The starting design was a helical minibinder of 89 residues that laid its first and third helices against a largely helical face of its target, an SCP2 sterol-binding domain-containing protein from Streptomyces. All structures and outcomes here were computed, with each verdict resting on a prediction model's score for the interface and none on an experiment.

Target sequence: MVAADLRNDAERSLDQLFDWCCAGTGARPPGRPGVFRFVVTTPTGTRTRYVTSTDEGASVLRTAPCPPNSTVTVSQEDLTRLVLGDLRGSLAFATGALQIEGDVFLAMTWIDQLRRGL

Starting binder sequence: SPIGQIAQLEGEIEALERGMLKDLADAKETAKKIREVLKEDPAAAGNPNGQPELKRLLKKLGRLDRSIANGWSEAVEKWDEIKELEAML

Predicted complex (target, then binder):
């Protein structure tokens, strides 16, 4: 029960982070449309979320609607720091804290707009 | 014309993308070299200016970071301009 409660709290915190980020870009997300697979390491395990960004907005999903353009691997702590502006995306990428497979430029575009949402 | 302006902006974004991807690759190599220096001289982490190679690499990484950030901001602004021009069509 305590471990399940901690896992549920981590899931809620991660979902709130993605919901906040997608709401910040919802009306008119900058850049090109894309599907981004986020593989997020948390204290209680790895979580996968898919972000779709279209002309109509961004949303987060648990399953992929189509093959992702990019796969982004990052810790929950570092993702939070990126969103808050406490961690620069270029440095996170250079040091390996942020790992990107596929279209690096497209993924970095979306990651940069997370910071702008603040 | 809005169509012509969009095409020019797309070309400029493509050039920014090429430059940023090169800078990102250079930043990864620079970070790798920093880790190698610190592996051989761990005490340098506490006094980077006392290790000339580490000092140089940290300055290079800082320049690359600023270049990437500037190029990124510019690309996003150009994409926003394209969206505004597309709305005029």
């Amino acid at each position: 029960m305590v471990a399940a409660d901690l896992r549920n709290d981590a899931e809620r915190s991660l979902d709130q982070l993605f919901d906040w980020c997608c709401a910040g870009t919802g009306a008119r997300p900058p850049g090109r449309p894309g599907v981004f697979r986020f593989v997020v390491t948390t204290p209680t395990g790895t979580r996968t979320r898919y972000v779709t960004s279209t002309d109509e907005g961004a949303s987060v999903l648990r399953t992929a609607p189509c093959p992702p353009n990019s796969t982004v691997t990052v810790s929950q702590e570092d993702l939070t720091r990126l969103v808050l502006g406490d961690l620069r995306g270029s440095l996170a990428f250079a040091t390996g804290a942020l790992q990107i497979e596929g279209d690096v430029f497209l993924a970095m575009t979306w990651i940069d707009q997370l910071r702008r949402g603040l | 014309s809005p169509i012509g302006q969009i095409a020019q902006l797309e070309g400029e974004i493509e050039a920014l993308e090429r430059g940023m991807l090169k800078d990102l690759a250079d930043a990864k190599e620079t970070a790798k070299k920093i880790r190698e220096v610190l592996k051989e001289d761990p005490a340098a982490a506490g006094n980077p200016n006392g290790q000339p190679e580490l000092k140089r690499l940290l300055k290079k990484l800082g320049r690359l970071d600023r270049s990437i950030a500037n190029g990124w901001s510019e690309a996003v602004e150009k994409w926003d301009e394209i969206k505004e021009l597309e709305a005029m069509l």

Along the binder's first helix, Glu17, Met20 and Leu21 gathered around target Phe105, Leu24 met target Ser90 and Phe93, and Lys28 and Ala31 lay against target Ala94. On the third helix, Leu61, Asp65 and Ile68 covered target Arg88, Ser90 and Leu91. Farther along, binder Trp72 rested on the target helix running from Phe105 to Asp112, and binder Trp79 reached a target loop at Gly31 and Arg32. This design served as the first lead, and each candidate was made from the lead of the moment and compared with it.

The first candidate, D65Y, was far less likely to bind, by the model. In the third helix, Asp65 had formed a salt bridge with target Arg88 and a hydrogen bond with target Ser90. Tyrosine is uncharged and much larger, so it probably could not reproduce that pairing. The model found no reliable placement for the mutant.

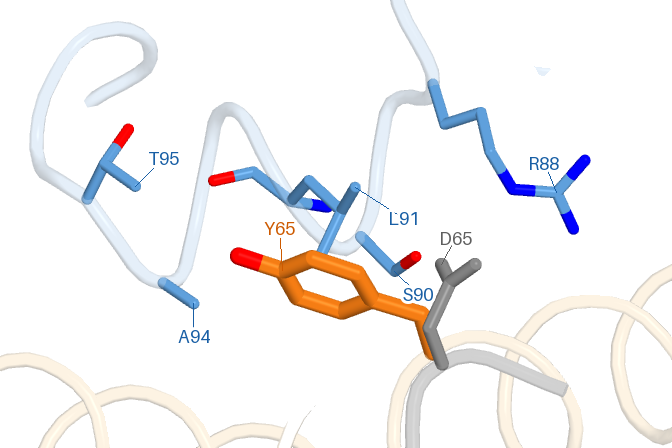
D65Y laid onto the earlier pose, with the old side chain gray, the new one orange, and target residues including Arg88, Ser90 and Leu91 blue. Each close-up shows one of several predicted models, with close polar atoms joined by dashes; the text goes by what most predictions agree on, which may be fewer bonds.

E17G, in the first helix, was inferior by the score. Binder Glu17 had leaned on target Phe105 while lying near the like charge of target Asp103. Glycine removed the possible repulsion, but it also removed the side chain that met the ring, and it tends to loosen helices. Either cost may have mattered, though the pose was too uncertain to tell.

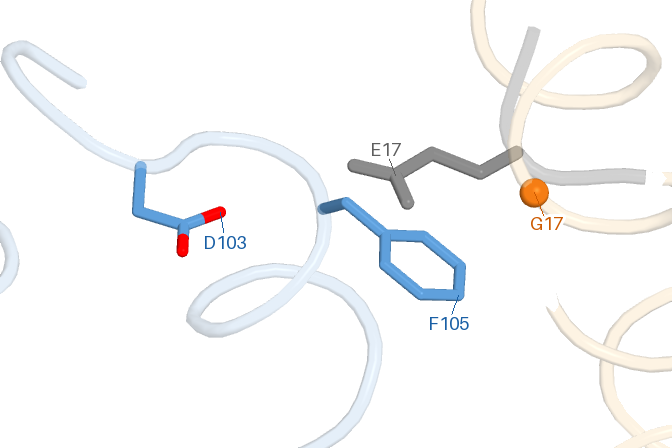
E17G beside target Asp103 and Phe105.

The calculation strongly disfavored A27K. Ala27, on the first helix, had only grazed target Ala94, and with lysine there the complex had no dependable arrangement. A light contact need not mean spare room, and a long, charged side chain may have been hard to fit so close to the target helix.

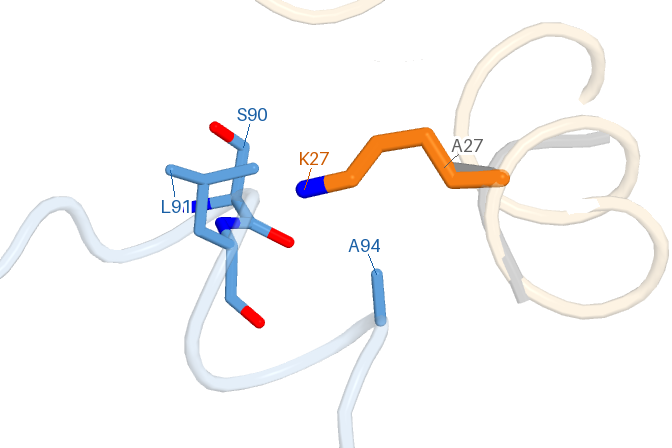
A27K laid onto the earlier pose, near target Ser90, Leu91 and Ala94.

L21A and D65G came together, with a large negative predicted effect. Binder Leu21 had made nonpolar contact with target Val104 and Phe105, while Asp65 had supplied the polar links to target Arg88 and Ser90. The pair thus trimmed contact side chains from both helices. No trustworthy pose emerged, and the loss could not be divided between the mutations.

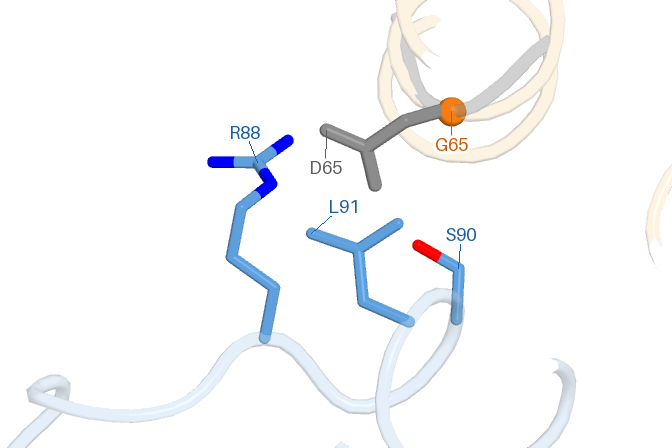
D65G laid onto the earlier pose, with target Arg88, Ser90 and Leu91.

With E17L, the design was far inferior by the score. In principle, leucine could have offered target Phe105 a hydrophobic partner and spared target Asp103 a neighboring negative charge. Yet the binder could no longer be placed with confidence, and the contacts of the original glutamate did not explain why.

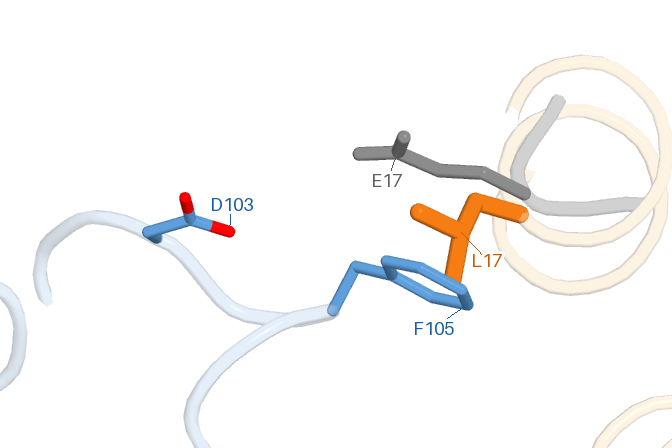
E17L laid onto the earlier pose, next to target Asp103 and Phe105.

A31V, farther along the first helix, was strongly favored by the calculation. Where alanine had touched only target Ala94, valine reached both Ala94 and Thr95, and binder Arg35 gained a hydrogen bond to the backbone of target Thr95. The small branched side chain plausibly filled a shallow space beside the methyl groups of these target residues. This candidate became the current lead, and Val31 was carried forward.

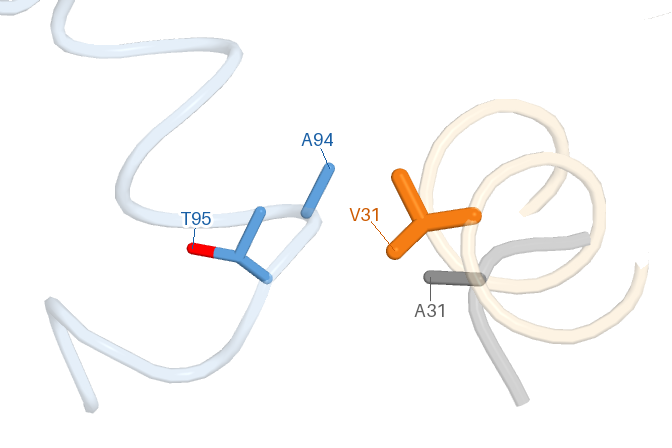
A31V against target Ala94 and Thr95.

Added to the new lead, E17V made binding much less likely, by the model. The contact of binder Glu17 with target Phe105 gave way to an unsettled pose. As with leucine, removing the charge near target Asp103 brought no net benefit, which suggested that the position needed something other than hydrophobic surface.

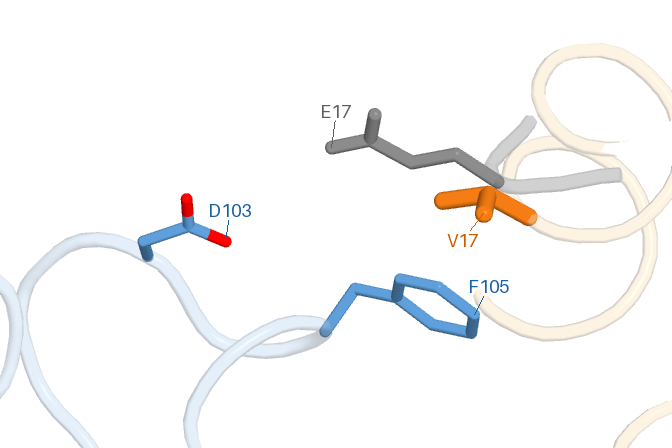
E17V with target Asp103 and Phe105.

The candidate combining E17A and L61K was heavily disfavored. Alanine shortened the binder side chain beside target Phe105, and lysine put a charge on the third helix where Leu61 had met target Leu91. Breaking up a pair of leucines could well be costly, but with no reliable structure and two simultaneous changes, neither could be singled out.

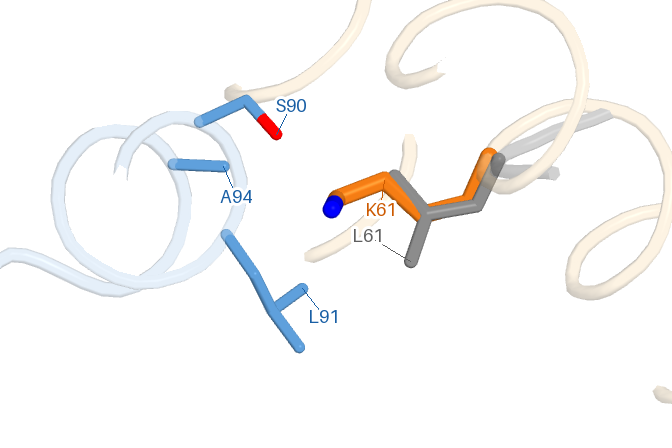
L61K laid onto the earlier pose, near target Ser90, Leu91 and Ala94.

For L21D, the predicted effect was strongly negative. In the current lead, binder Leu21 lay against target Val104, whereas the aspartate merely brushed target Phe105. Target Ser90 also lost its contact with binder Leu24 and gained one with binder Trp72. A short carboxylate, which is costly to strip of water, was probably a poor partner for this nonpolar patch.

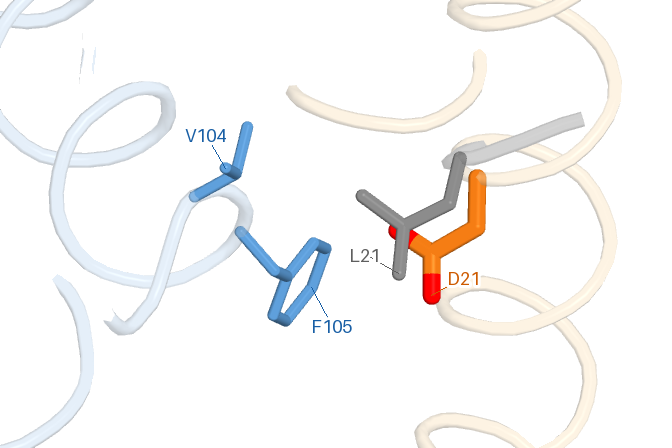
L21D beside target Val104 and Phe105.

L24F proved far inferior by the score. At this first-helix position, leucine had contacted target Ser90, Phe93 and Met108, and phenylalanine contacted the same residues, so the partners alone did not account for the result. The flat, rigid ring may have matched the shape of the site less well than leucine did.

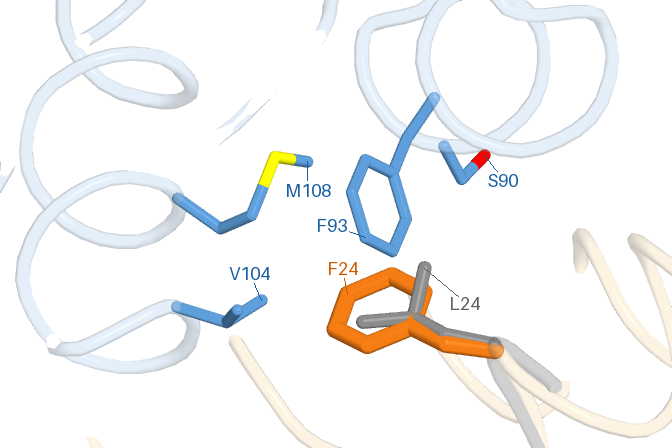
L24F among target Ser90, Phe93, Val104 and Met108.

The P52K candidate was less likely to bind, by the model. Position 52 lay near the beginning of the binder's third helix, and neither proline nor lysine kept up any contact with the target. The interface offered no explanation, although an indirect effect on the binder's own shape was possible.

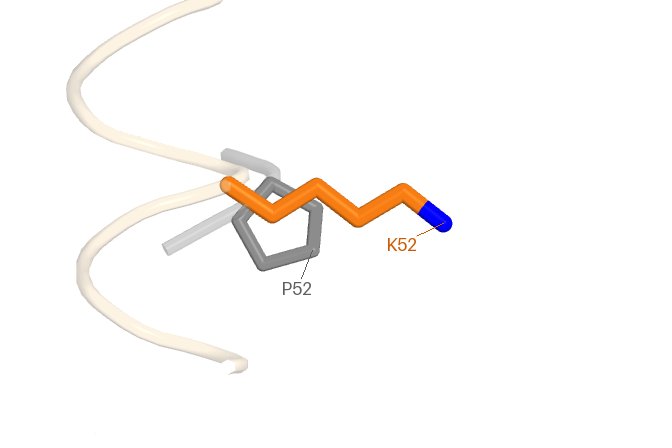
P52K, with no target residue near enough to be drawn.

D80W left the score essentially unchanged. On the third helix, Asp80 had formed a salt bridge with target Arg28. Tryptophan instead lay against target Arg28 and Pro29 and made a hydrogen bond to the Pro29 backbone. Its neighbor, binder Trp79, picked up target Pro33 but lost target Phe105 and Thr109. Gains and losses apparently balanced, and the current lead kept Asp80.

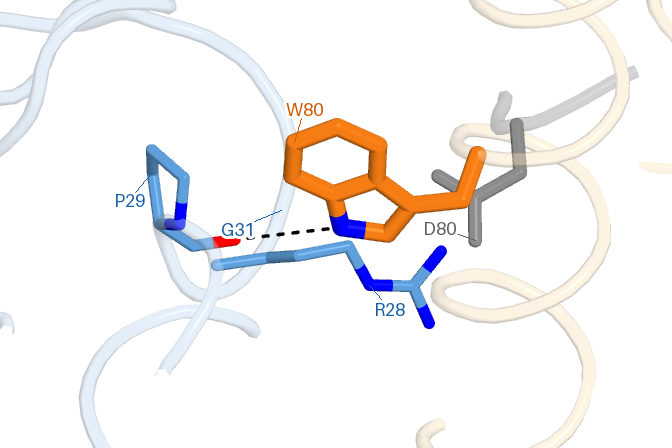
D80W with target Arg28, Pro29 and Gly31.

D65S was sharply disfavored by the calculation. Serine made a hydrogen bond to target Arg88, but the aspartate's salt bridge to that residue and its hydrogen bond to target Ser90 were gone. A new contact between binder Val76 and target Pro30 did not compensate. Taken with the tyrosine result, this suggested that a neutral hydroxyl could not stand in for a carboxylate serving both partners.

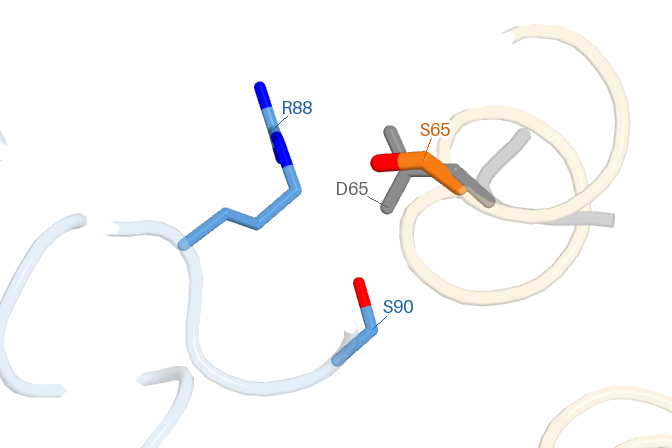
D65S facing target Arg88 and Ser90.

Together, A27T and W79F gave a design much less likely to bind, by the model. Binder Thr27 engaged target Ala94 more fully than alanine had. Binder Phe79 touched target Pro30 and Gly31, giving up the larger tryptophan's reach to Arg32, Phe105 and Thr109, and binder Leu61 parted from target Leu91. Crowding at position 27, reduced coverage at position 79, or both could have been responsible.

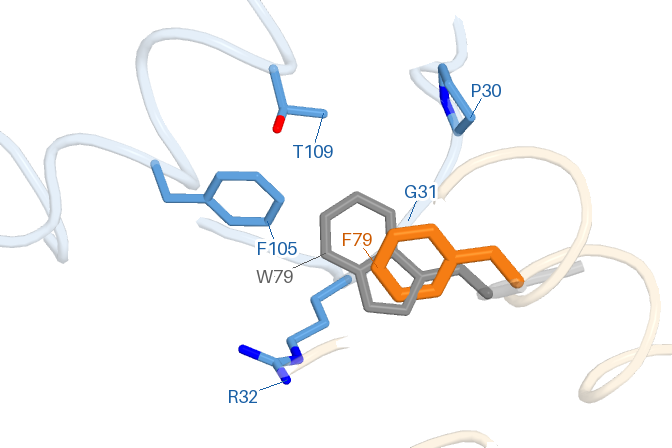
W79F amid target Pro30, Gly31, Arg32, Phe105 and Thr109.

The mutation L24V had a large negative predicted effect. Valine is a carbon shorter than leucine and may have been unable to span target Ser90, Phe93 and Met108, though no firm pose was available to show it. With both a larger and a smaller hydrophobic residue disfavored, the site appeared to select for shape.

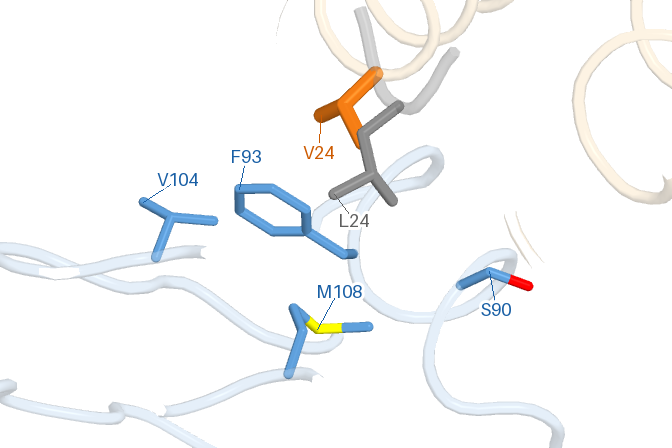
L24V with target Ser90, Phe93, Val104 and Met108.

Pairing E17M with V76S produced a candidate far inferior by the score. Methionine offered a flexible, uncharged replacement for the glutamate beside target Phe105, while serine replaced a third-helix valine that had only skimmed target Gln113. The binder's placement became uncertain. The outcome resembled those of other changes at position 17, but a contribution from Ser76 could not be excluded.

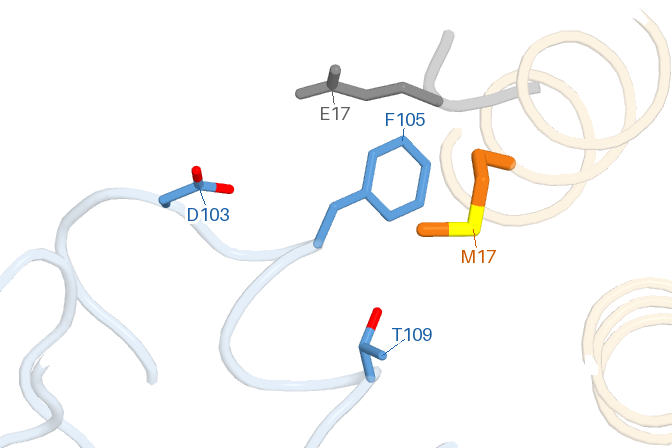
E17M near target Asp103, Phe105 and Thr109.

E17W was strongly disfavored. An indole ring can stack with a phenylalanine, but no credible pose showed it taking over the glutamate's contact with target Phe105. Small, branched and aromatic replacements had now all ranked below binder Glu17, a preference that its modelled contacts left unexplained.

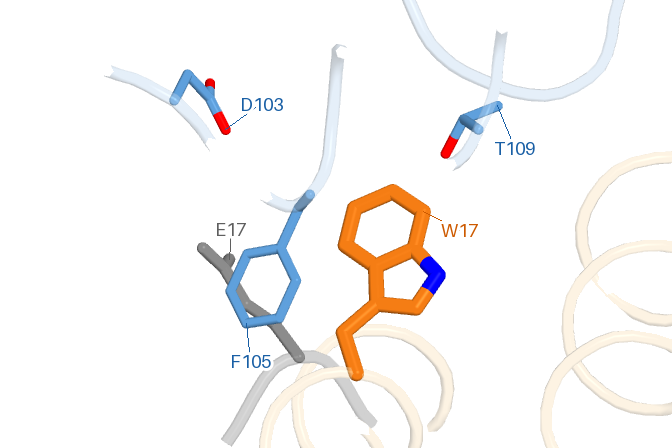
E17W beside target Asp103, Phe105 and Thr109.

By the model, A27Y made the design far less likely to bind. A bulky ring replaced the binder methyl group that had just reached target Ala94, and the complex lost its defined arrangement. Lysine, tyrosine and, in a double mutant, threonine had each enlarged this side chain and fared badly, consistent with a tight space between the helices of the two proteins.

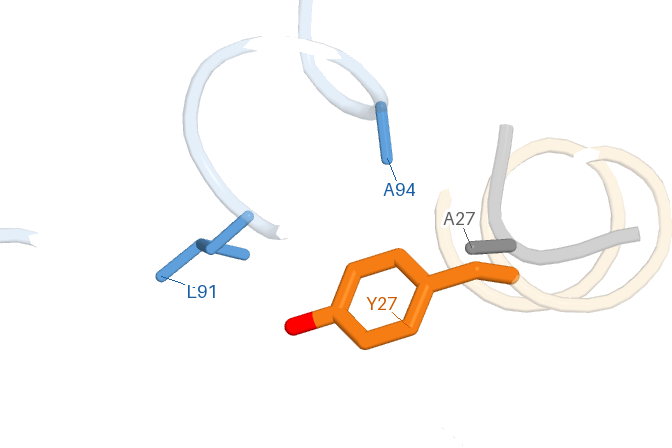
A27Y next to target Leu91 and Ala94.

A69S and W72L, both on the third helix, were together far superior by the score. Binder Ala69 had made only glancing contact with target Arg88, whereas Ser69 formed a hydrogen bond with target Arg115. Leu72 kept the tryptophan's contacts with target Phe105, Met108, Thr109 and Asp112. Elsewhere, binder Ala75 came against target Phe105, and binder Asp80 lost its salt bridge to target Arg28. The smaller leucine may have let the helix settle closer while serine added a polar link, but neither mutation was tested alone. Both were kept in the new lead.

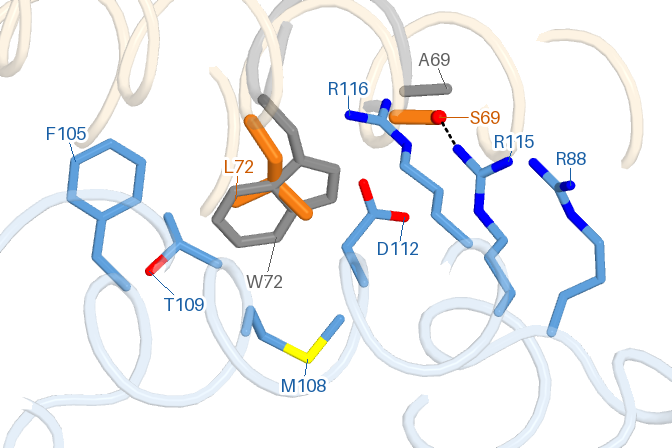
W72L and A69S with target residues including Arg88, Phe105, Met108, Asp112 and Arg115.

That candidate, carrying A31V, A69S and W72L, was the best of the series. It was far more likely to bind than the starting design, by the model, and its interface was predicted with confidence.

Final binder sequence: SPIGQIAQLEGEIEALERGMLKDLADAKETVKKIREVLKEDPAAAGNPNGQPELKRLLKKLGRLDRSISNGLSEAVEKWDEIKELEAML

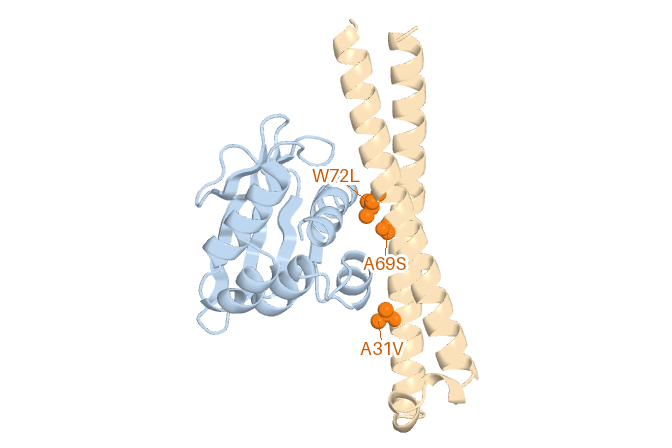
The whole final complex, with the target pale blue, the binder pale orange and the side chains that differ from the start shown as orange spheres.

The predictions favored a binder that surrounded target Phe105 from both helices, using Ile13, Glu17 and Met20 on one side and Leu72, Ala75 and Trp79 on the other. Along the first helix they favored closely sized aliphatic residues: leucine at 21 against target Val104, leucine at 24 against target Phe93 and Met108, a small alanine at 27, and valine at 31 over target Ala94 and Thr95. On the third helix they favored aspartate at 65 for target Arg88 and Ser90, and the combination of leucine at 72 with a serine at 69 that reached target Arg115. The best design also retained Leu61 against target Leu91 and Trp79 between the target's loop and helix, although these were changed only in double mutants.

The changes to avoid, by the same calculations, were added bulk at binder position 27, a carboxylate at 21, a larger or smaller side chain at 24, loss of the negative charge at 65, and lysine in place of Pro52. The predictions also favored keeping glutamate at binder position 17 over every replacement tried, despite the like charge of target Asp103 nearby.